Our target is a DUF1330 domain-containing protein from Alphaproteobacteria: MAAYWIVRVNVLDADKLQAYAPLAAATVEAYGGEYLARGGASETTEGIDYARNVIVRWPDMKTAQKAYHSADYKHARQVLGDGADRLFVIVDGLPA

We start from this antibody Fv, with each chain numbered sequentially: VH: EVQLVQSGAEVKKPGSSVKVSCKASGYTFRQSRLSWVRQAPGQGLEWMGEIQINDGLTYYAQKFQGRVTITADESTSTAYMELSSLRSEDTAVYYCARLPFGESSEDGYWGQGTLVTVSS VL: NFMLTQPHSVSESPGKTVTISCTRSSGSKSKLNVQWYQQRPGSAPTTVIYRNDQRPSGVPDRFSGSIDSSSNSASLTISGLKTEDEADYYCQSADITWYVGVFGGGTKLTVL

Folding the sequences together gives this model.
């Protein structure tokens, strides 16, 4: 049963985001995640606009949480610092 | 109609740099990404890198890392590719393109190409 | 990184059907998402297939695409070959995790 990172992002410091992005990718790969969306075209139809949108699929909720709380991702978040305004949620998926 | 119009042909000496422009029209520039692809005479297509306009992130092929810089100016809807330390093997036609990375059903538009000749 | 391998050339008579293969090497865990571009001499490439099997508006339905996940490959099939189909054909795919784009080496189609 899949779980998801759903991340809405507005970039405040492009250099910090540029340094963060490969560290995030390394974490996703190391913990078995799969990007389903990563900063592609989007249209905000309602609510506050977030220009960058990211979706990562995980095998289960436990893995999604483990990746988020990992030392690897903690380092990635430190590198990002105040470089982005993010809404970050981890959600359980519907059964297959 | 989506259009990608590139700057004109250039002749360069080894060791110099070239900066090619790509002006986009017919779509919302900041909601896209633009790739740069080159083709040496008689050779295939080679992906160089891209920029995501909405966040300014750049991604470069390992072969070009350190020599290529891709930028964009939202106010003019123009992307740029600069390749430094030119060598004769950099002689190629350089394309900008909206290439699908699994994200868009309507990508696949190409600029007309810019010939860069590096004479040795 | 991964590679995409295509035959160097294929040929077939007008009215016949040709299939051009594109095999992805190991080294990417992403789902196959393959595009096909047609390039005539002296021209920029144009898209004939995207997202494995989709045709852009204006591309004839005699162009079709498919994938085979078990062999890690894609195919471009052109039926009812016309002399105007003579061109170079490139497959392209990407790894979204590392944002690495890859082109196949290209296939020269001769219609004779």
């Amino acid at each position: 049963m899949a779980a998801y990172w759903i991340v809405r992002v507005n970039v405040l410091d492009a250099d910090k985001l540029q340094a963060y992005a490969p560290l995030a990718a390394a974490t996703v790969e190391a913990y078995g995640g799969e990007y389903l969306a990563r900063g592609g075209a989007s249209e905000t139809t309602e609510g506050i606009d977030y220009a960058r949108n990211v979706i990562v699929r995980w095998p289960d909720m436990k893995t999604a949480q483990k990746a988020y709380h990992s030392a690897d991702y903690k380092h990635a978040r430190q590198v990002l610092g105040d470089g982005a305004d993010r809404l970050f949620v981890i959600v359980d998926g519907l059964p297959a | 109609e989506v259009q990608l119009v590139q700057s004109g042909a250039e002749v360069k000496k080894p060791g110099s740099s070239v900066k090619v422009s790509c002006k986009a029209s017919g779509y919302t520039f900041r909601q896209s990404r633009l790739s740069w692809v080159r083709q040496a005479p008689g050779q295939g297509l080679e992906w160089m890198g891209e920029i995501q306009i909405n966040d300014g992130l750049t991604y470069y092929a390992q072969k070009f890392q350190g020599r290529v810089t891709i930028t964009a100016d939202e106010s003019t809807s123009t992307a740029y590719m600069e390749l430094s330390s030119l060598r004769s093997e950099d002689t190629a036609v350089y394309y900008c393109a909206r290439l699908p990375f699994g994200e868009s059903s309507e990508d696949g538009y190409w600029g007309q190409g810019t010939l860069v000749t590096v004479s040795s | 990184n991964f590679m995409l391998t295509q035959p160097h050339s294929v040929s077939e008579s007008p009215g016949k059907t040709v299939t051009i293969s594109c095999t992805r090497s190991s080294g990417s865990k992403s789902k196959l998402n393959v595009q096909w571009y047609q390039q005539r001499p002296g021209s920029a490439p144009t898209t004939v297939i995207y997202r494995n099997d989709q045709r852009p508006s204006g591309v004839p339905d005699r162009f079709s695409g498919s994938i085979d996940s078990s062999s890690n490959s894609a195919s471009l099939t052109i039926s009812g070959l016309k002399t105007e189909d003579e061109a170079d054909y490139y497959c392209q795919s990407a790894d979204i995790t590392w944002y690495v784009g890859v082109f196949g080496g290209g296939t020269k189609l001769t219609v004779l």

Every structure and binding outcome we discuss is computed, and none has been measured.

## Mutant 1: heavy-chain R30N/R33N

We begin by swapping two CDR-H1 arginines for asparagine. Heavy-chain Arg30 forms a salt bridge with target Asp49, while Arg33 has no stable partner. In predicted binding, this mutant outperforms the start, so we keep both swaps.

The bridge disappears, heavy-chain Asn33 only grazes target Gly39, and light-chain Tyr99 loses its hold on target Arg38. These contacts don't explain the gain.

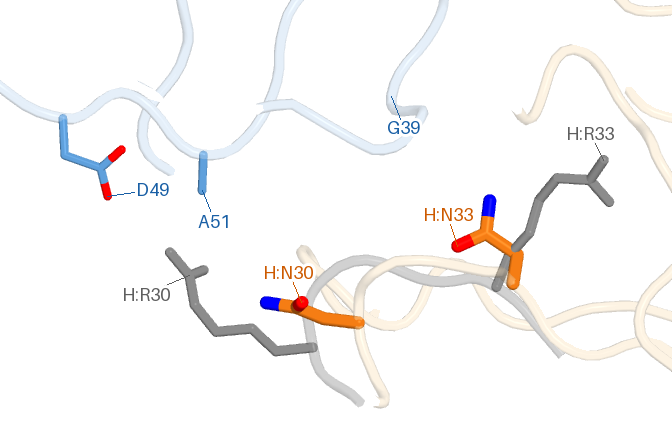
Heavy-chain R30N/R33N, with old side chains in gray, new ones in orange, and target Gly39, Asp49 and Ala51 in blue. In every panel, a dashed line is a polar contact in that particular model; a bond that most other predictions lack is treated as absent in the text.

## Mutant 2: light-chain T97A/W98F

Over in CDR-L3, light-chain Thr97 rests against target Ala25 and Tyr35, and its backbone hydrogen-bonds to Arg38. Light-chain Trp98 covers Ala25, Ala26 and Glu29 on a target helix, hydrogen-bonding to the glutamate. The short version for T97A/W98F: likely far worse binding than the best design so far.

No reliable bound arrangement emerges. Both side chains shrink, and phenylalanine lacks tryptophan's ring NH, so lost packing and hydrogen bonding may both contribute.

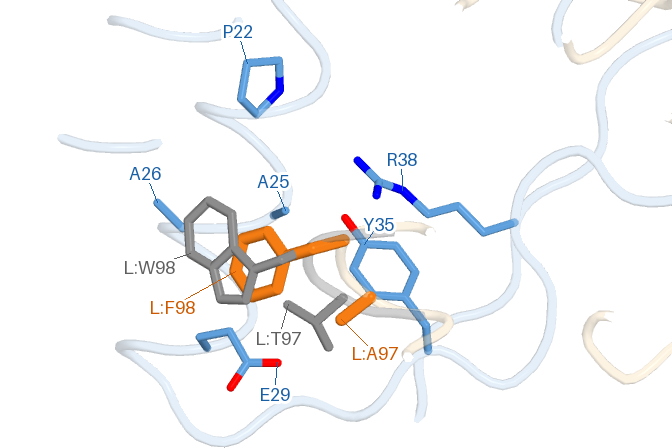
Light-chain T97A/W98F with target Ala25, Ala26, Glu29, Tyr35 and Arg38.

## Mutant 3: heavy-chain D55T/T58F

In CDR-H2, heavy-chain Asp55 makes a salt bridge with target Arg52, and heavy-chain Thr58 hydrogen-bonds to target Gln18 through backbone and side chain. With D55T/T58F, the predicted interaction is essentially undisturbed, and we keep neither swap.

The new threonine packs against target Val11, Leu17 and Arg52, while the phenylalanine leans on Gln18 and retains the backbone bond. Added packing may offset the lost polar contacts.

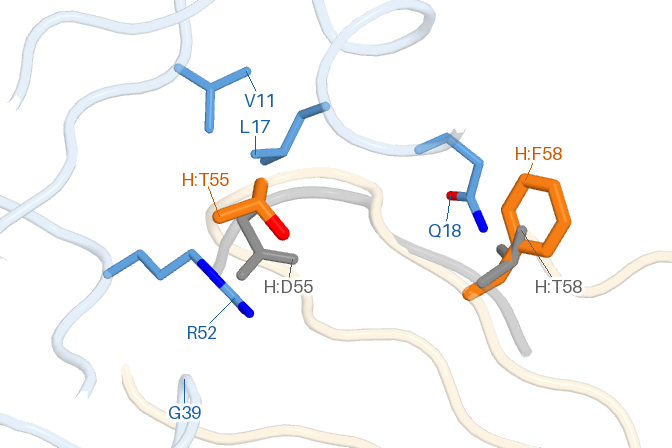
Heavy-chain D55T/T58F with target Val11, Leu17, Gln18 and Arg52.

## Mutant 4: heavy-chain L57I/Y59R

Heavy-chain Leu57 lies against target Leu17 and Gln18, and heavy-chain Tyr59 brushes target Ala21, Arg38 and Arg52. Predicted binding after L57I/Y59R is far weaker.

The antibody can't be placed with confidence. An arginine near two target arginines may be repelled, and isoleucine's branch close to the backbone may fit poorly, but we can't separate the two.

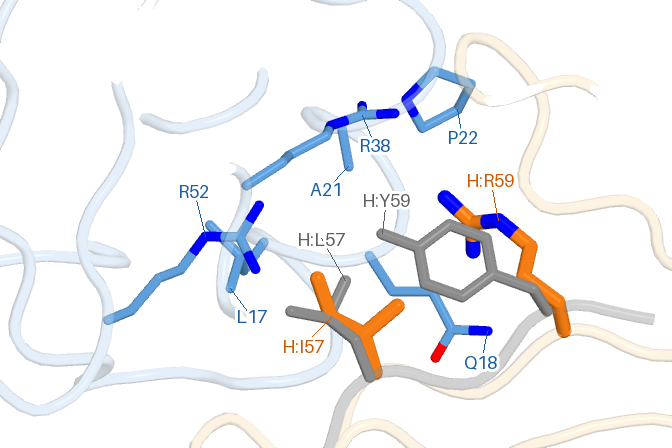
Heavy-chain L57I/Y59R with target Leu17, Gln18, Arg38 and Arg52.

## Mutant 5: heavy-chain T58N/light-chain I96W

Heavy-chain Thr58, remember, bonds to target Gln18. Light-chain Ile96 sits against the target's strand residues Tyr35 and Arg38, with a backbone hydrogen bond to the latter. If these swaps are engineered in, the target is expected to find the antibody a much looser partner.

Heavy-chain Asn58 keeps only the backbone bond, and light-chain Trp96 hardly engages either strand residue. Perhaps the large ring doesn't fit there.

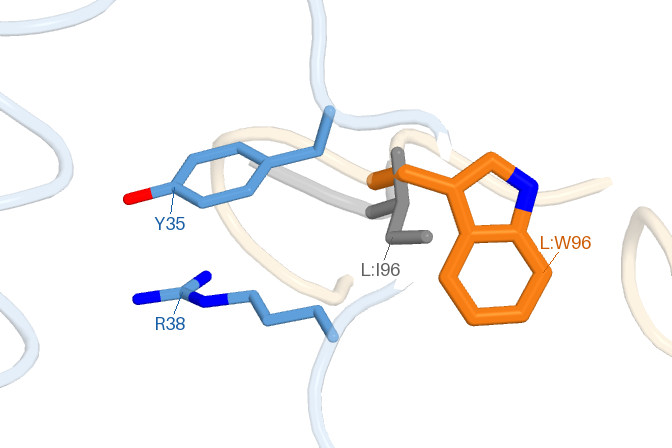
Light-chain I96W with target Tyr35 and Arg38.

## Mutant 6: heavy-chain Q52S/G56I

Heavy-chain Gln52 hydrogen-bonds to target Arg52 and the backbone of Arg38, while heavy-chain Gly56 just skims target Gln18. What Q52S/G56I does to predicted binding, relative to the best design so far, is reduce it.

The isoleucine finds target Ala14, but the serine holds nothing steadily. It is probably too short to span the gap that glutamine crosses.

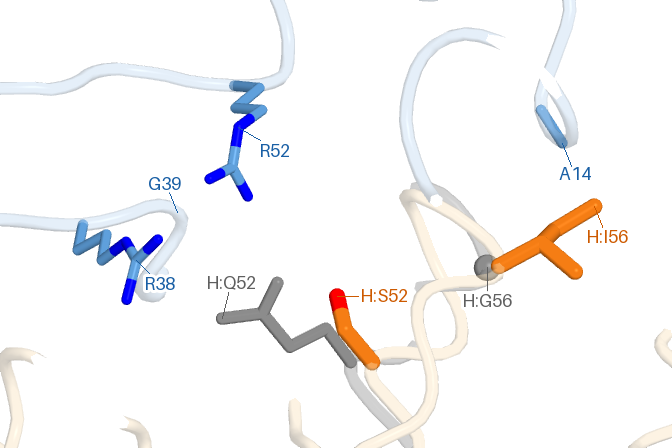
Heavy-chain Q52S/G56I with target Ala14, Arg38 and Arg52.

## Mutant 7: heavy-chain D55E

Now we lengthen heavy-chain Asp55, the salt-bridge partner of target Arg52, by one carbon. The D55E mutant's predicted binding parallels that of the best design so far, and aspartate stays.

Glutamate preserves the bridge and also reaches target Val11 and Leu17. Either acid seems to fit, with no evident benefit from the extra reach.

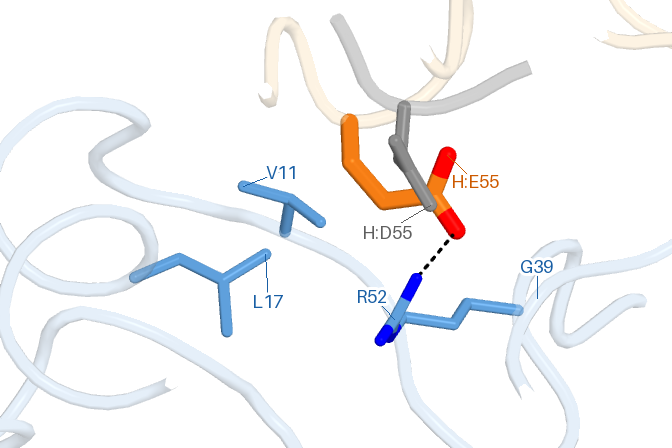
Heavy-chain D55E with target Val11, Leu17 and Arg52.

## Mutant 8: heavy-chain N33Q

We make the same extension at heavy-chain Asn33, which lightly touches target Gly39. The short version for N33Q: likely worse binding.

Glutamine makes no lasting contact. Since the amide group is unchanged, length is the probable problem beside this target loop.

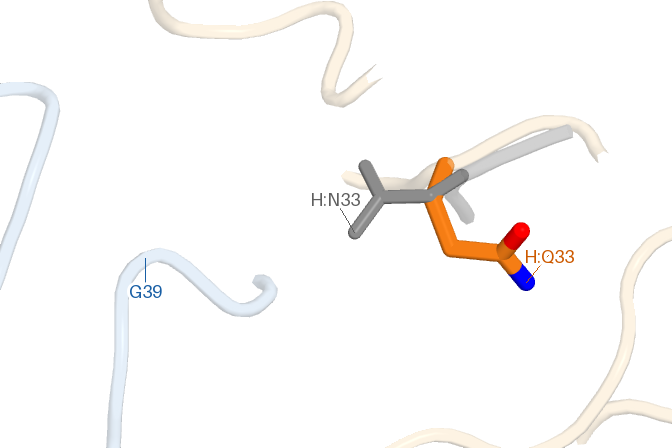
Heavy-chain N33Q with target Gly39.

## Mutant 9: heavy-chain N30R/Y59F

Heavy-chain Asn30 has no regular partner, and Tyr59 has only glancing contact with target Ala21, Arg38 and Arg52. Due to N30R/Y59F, the modelled interaction is reinforced, and we carry both swaps forward.

The restored arginine merely grazes target Ala51, and the phenylalanine makes no consistent contact. Shedding a poorly satisfied hydroxyl could help, but the contacts don't settle it.

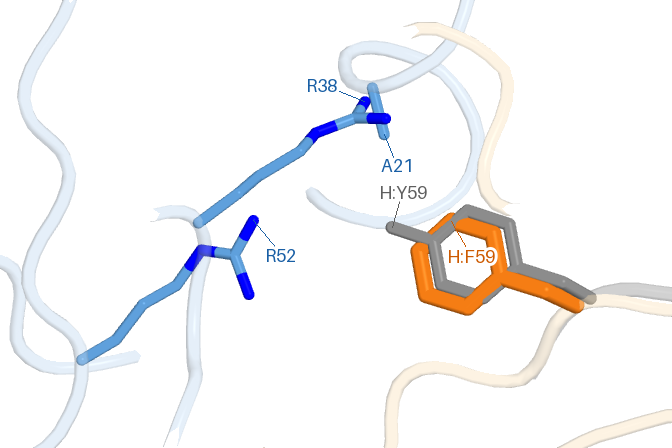
Heavy-chain Y59F with target Ala21, Arg38 and Arg52.

## Mutant 10: heavy-chain E103S/light-chain I96Q

Heavy-chain Glu103, in CDR-H3, skims target Gly40, while light-chain Ile96 still holds target Tyr35 and Arg38. Binding after these swaps is predicted to be weaker.

Heavy-chain Ser103 has no stable contact, and light-chain Gln96 loses the close packing and backbone bond. Like the tryptophan mutant, this suggests that compact, nonpolar isoleucine suits the spot, though neither isolates it.

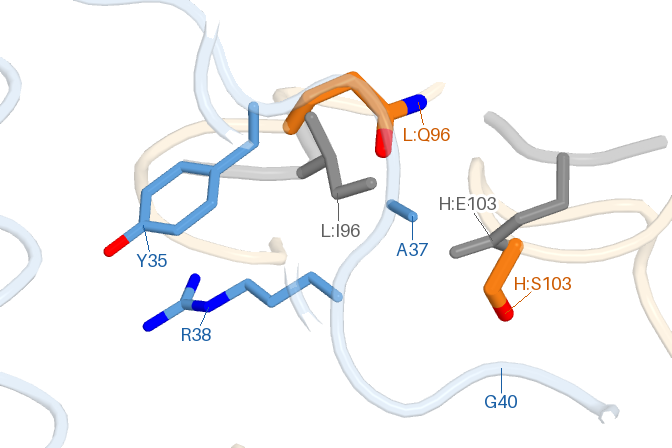
Heavy-chain E103S/light-chain I96Q with target Tyr35, Arg38 and Gly40.

## Mutant 11: heavy-chain E103L/light-chain Y99E

Both residues here make only faint contact, heavy-chain Glu103 with target Gly40 and light-chain Tyr99 with target Arg38. Build in these swaps, and the target is predicted to find a far looser partner.

The leucine finds no firm contact, but the new glutamate forms salt bridges with target Arg38 and Arg52. Meanwhile, heavy-chain Asn33 and Gln52 and light-chain Trp98 all lose hydrogen bonds. Attractive new charge pairs may come at the expense of the surrounding network.

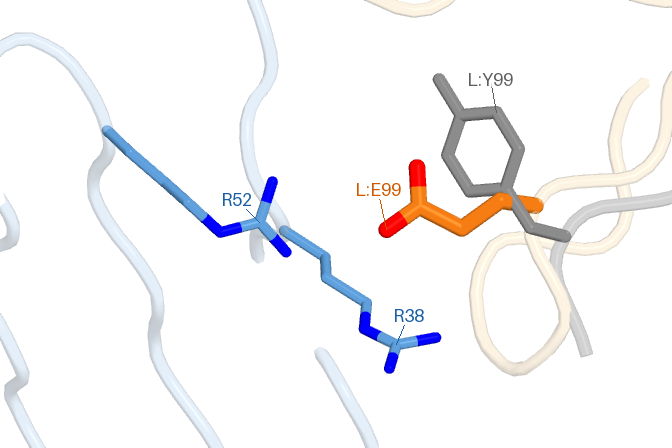
Light-chain Y99E with target Arg38 and Arg52.

## Mutant 12: heavy-chain N33L/N54Y

In the best design so far, heavy-chain Asn33 and Asn54 hydrogen-bond to the target's loop backbone, at Gly39 and Ala51 respectively. What N33L/N54Y does to computed binding is reduce it sharply.

Leucine's side chain can't hydrogen-bond. The tyrosine bonds to target Gly39 and lies against Ala51 and Arg52, and light-chain Tyr99 gains contacts, but heavy-chain Gln52 and Thr58 lose bonds. The added bulk may shift the interface.

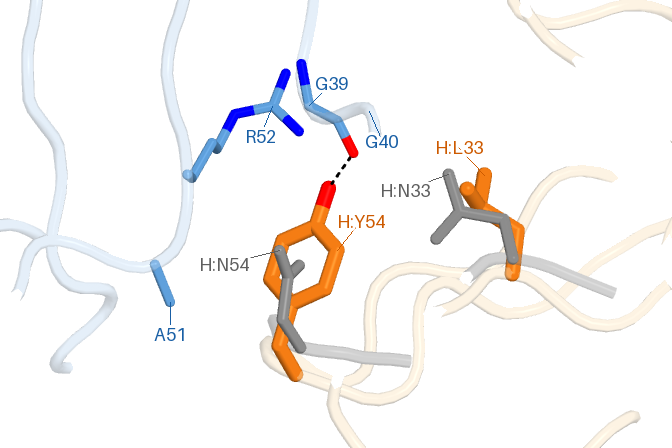
Heavy-chain N33L/N54Y with target Gly39, Gly40, Ala51 and Arg52.

## Mutant 13: light-chain W98R/Y99A

We return to light-chain Trp98, spread over target Ala25, Ala26 and Glu29, and its neighbor Tyr99, which brushes target Arg38. In predicted binding, W98R/Y99A greatly underperforms the best design so far.

The alanine's contact remains slight. The new arginine makes a salt bridge with target Glu29, but the helix packing is gone, and heavy-chain Asn33 and Thr58 lose hydrogen bonds. Charge pairing seems a poor substitute for a broad ring over small alanines.

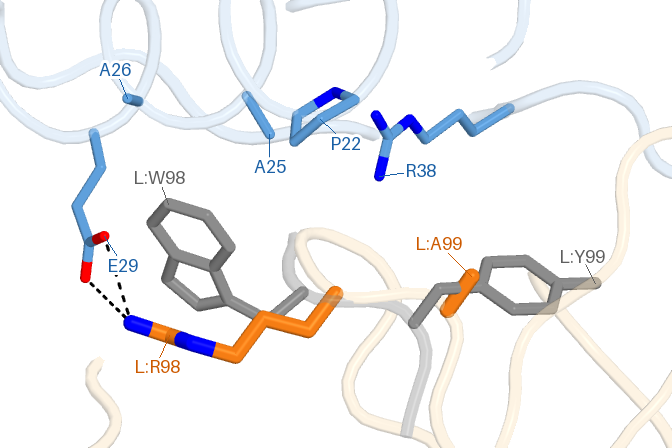
Light-chain W98R/Y99A with target Ala25, Ala26, Glu29 and Arg38.

## Mutant 14: heavy-chain N33S/N54R

Again we swap the heavy-chain asparagines that bond to target Gly39 and Ala51. The short version for N33S/N54R: likely no real change, so the asparagines stay.

The serine has no steady partner, but the new arginine bonds to the backbone of target Gly39 and rests on Ala51. That may compensate, despite the like charge of target Arg52 nearby.

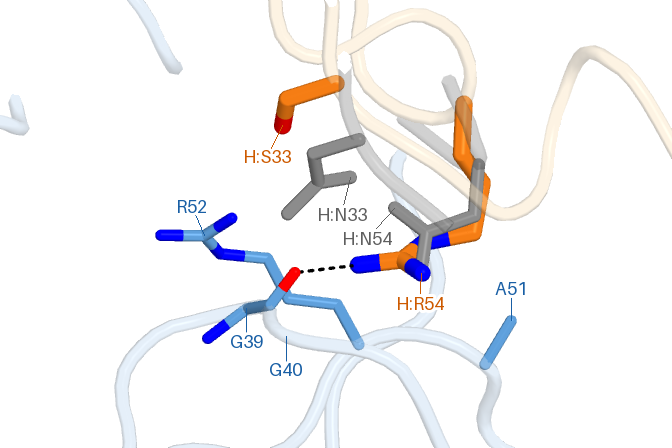
Heavy-chain N33S/N54R with target Gly39, Ala51 and Arg52.

## Mutant 15: light-chain D53N

Light-chain Asp53, in CDR-L2, has no sustained contact with the target. D53N leaves the predicted interaction about as it is, and we don't adopt it.

Asparagine makes no sustained contact either, so this position probably lies outside the interface.

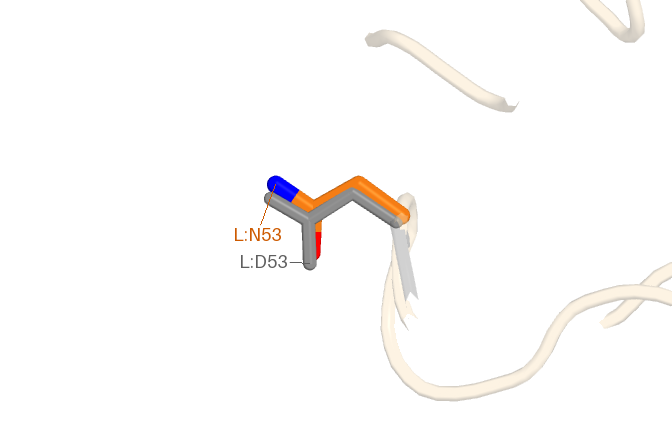
Light-chain D53N, with no target residue near enough to draw.

## Mutant 16: heavy-chain D55L/light-chain S30T

Heavy-chain Asp55 touches target Val11 and pairs with Arg52, while light-chain Ser30, in CDR-L1, grazes target Glu34. Modelled binding after these swaps is much weaker.

We get no trustworthy complex to inspect. Losing the salt bridge is an incomplete explanation, since the D55T mutant tolerates that. A wholly nonpolar side chain may sit badly beside target Arg52, or the light-chain swap may contribute.

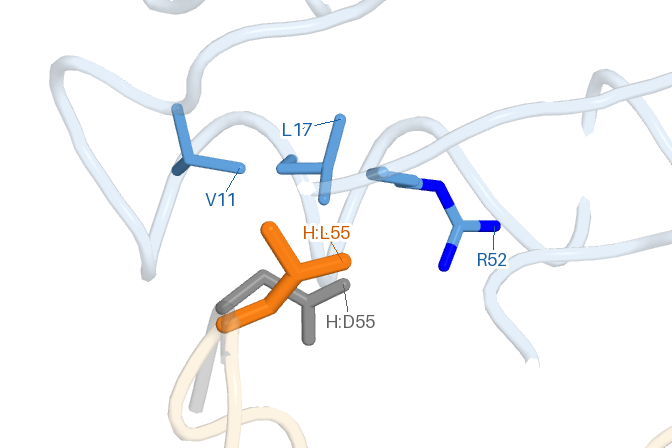
Heavy-chain D55L with target Val11, Leu17 and Arg52.

## Mutant 17: heavy-chain L57F

Heavy-chain Leu57 currently rests on target Leu17 alone. If L57F is engineered in, the target is expected to find the antibody a tighter partner, and we keep the swap.

The ring spans target Leu17, Gln18 and Ala21 on the helix and reaches Arg52. Heavy-chain Asn54 gains a bond to the backbone of target Gly40, and packing against target Arg38 passes from light-chain Ile96 to heavy-chain Phe59. The broader side chain probably fills the space between helix and strand better.

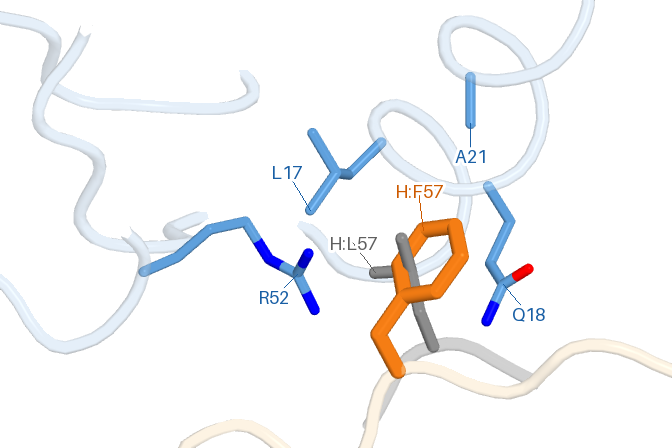
Heavy-chain L57F with target Leu17, Gln18, Ala21 and Arg52.

## Mutant 18: heavy-chain N54K/F59Y

Heavy-chain Asn54 now bonds to the target backbone at Gly40 and Ala51, and heavy-chain Phe59 leans on target Arg38. What N54K/F59Y does to predicted binding, relative to the best design so far, is greatly reduce it.

The lysine trades target Gly40 for Ser42, while the tyrosine gives up target Arg38 for a hydrogen bond to Arg52. Lost ring packing may matter. Positive charge alone is less convincing, because the N54R mutant tolerates it.

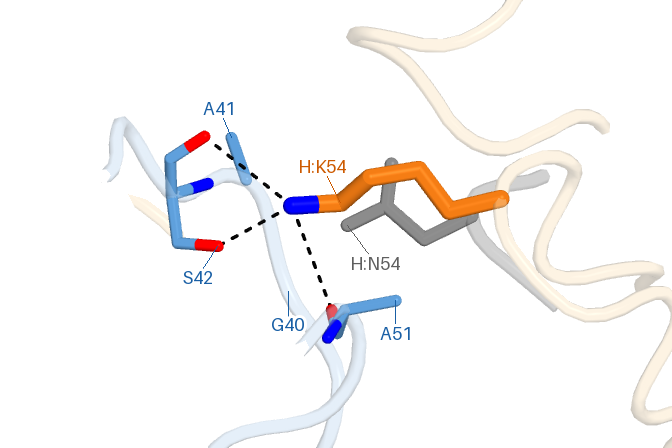
Heavy-chain N54K with target Gly40, Ser42 and Ala51.

## What this target wants

The best design overall is mutant 17, which carries heavy-chain R33N/L57F/Y59F and is predicted to bind far better than the start, with a confidently modelled interface.

Here is its sequence: VH: EVQLVQSGAEVKKPGSSVKVSCKASGYTFRQSNLSWVRQAPGQGLEWMGEIQINDGFTFYAQKFQGRVTITADESTSTAYMELSSLRSEDTAVYYCARLPFGESSEDGYWGQGTLVTVSS VL: NFMLTQPHSVSESPGKTVTISCTRSSGSKSKLNVQWYQQRPGSAPTTVIYRNDQRPSGVPDRFSGSIDSSSNSASLTISGLKTEDEADYYCQSADITWYVGVFGGGTKLTVL

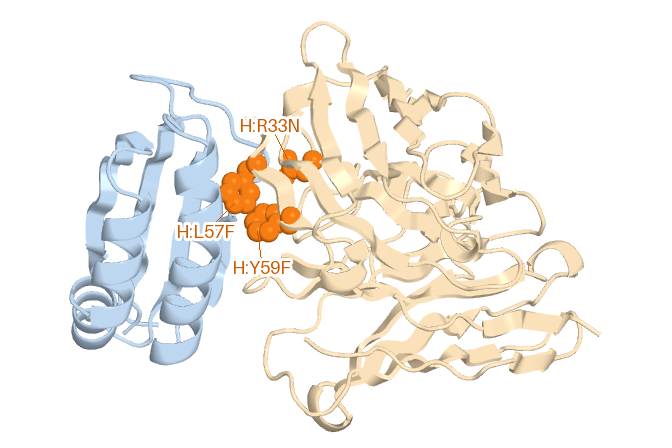
The whole final complex, with the target pale blue, the binder pale orange, and side chains that differ from the start as orange spheres.

So what should we take away? CDR-H2 and CDR-L3 carry most of this interface. On the heavy chain, the predictions favor phenylalanine at 57, against the target helix and Arg52, the only gain isolated by a single swap. They also lean toward phenylalanine at 59, against target Arg38. Around those rings they favor polar heavy-chain residues: Asn33, Gln52 and Asn54 for the target's exposed backbone, Thr58 for target Gln18, and either acid, or perhaps threonine, at 55 beside target Arg52.

On the light chain, they favor Trp98 over the target's helical alanines and Glu29, with compact Ile96 and Thr97 against target Tyr35, their backbones bonded to target Arg38.

They advise against glutamine at heavy-chain 33. Less certainly, because the swaps come in pairs, they also discourage shortening heavy-chain Gln52, placing leucine at heavy-chain 55 or arginine at 59, and replacing light-chain Ile96 or Trp98. And they give us reason to distrust a new salt bridge when existing packing and hydrogen bonds are lost along the way.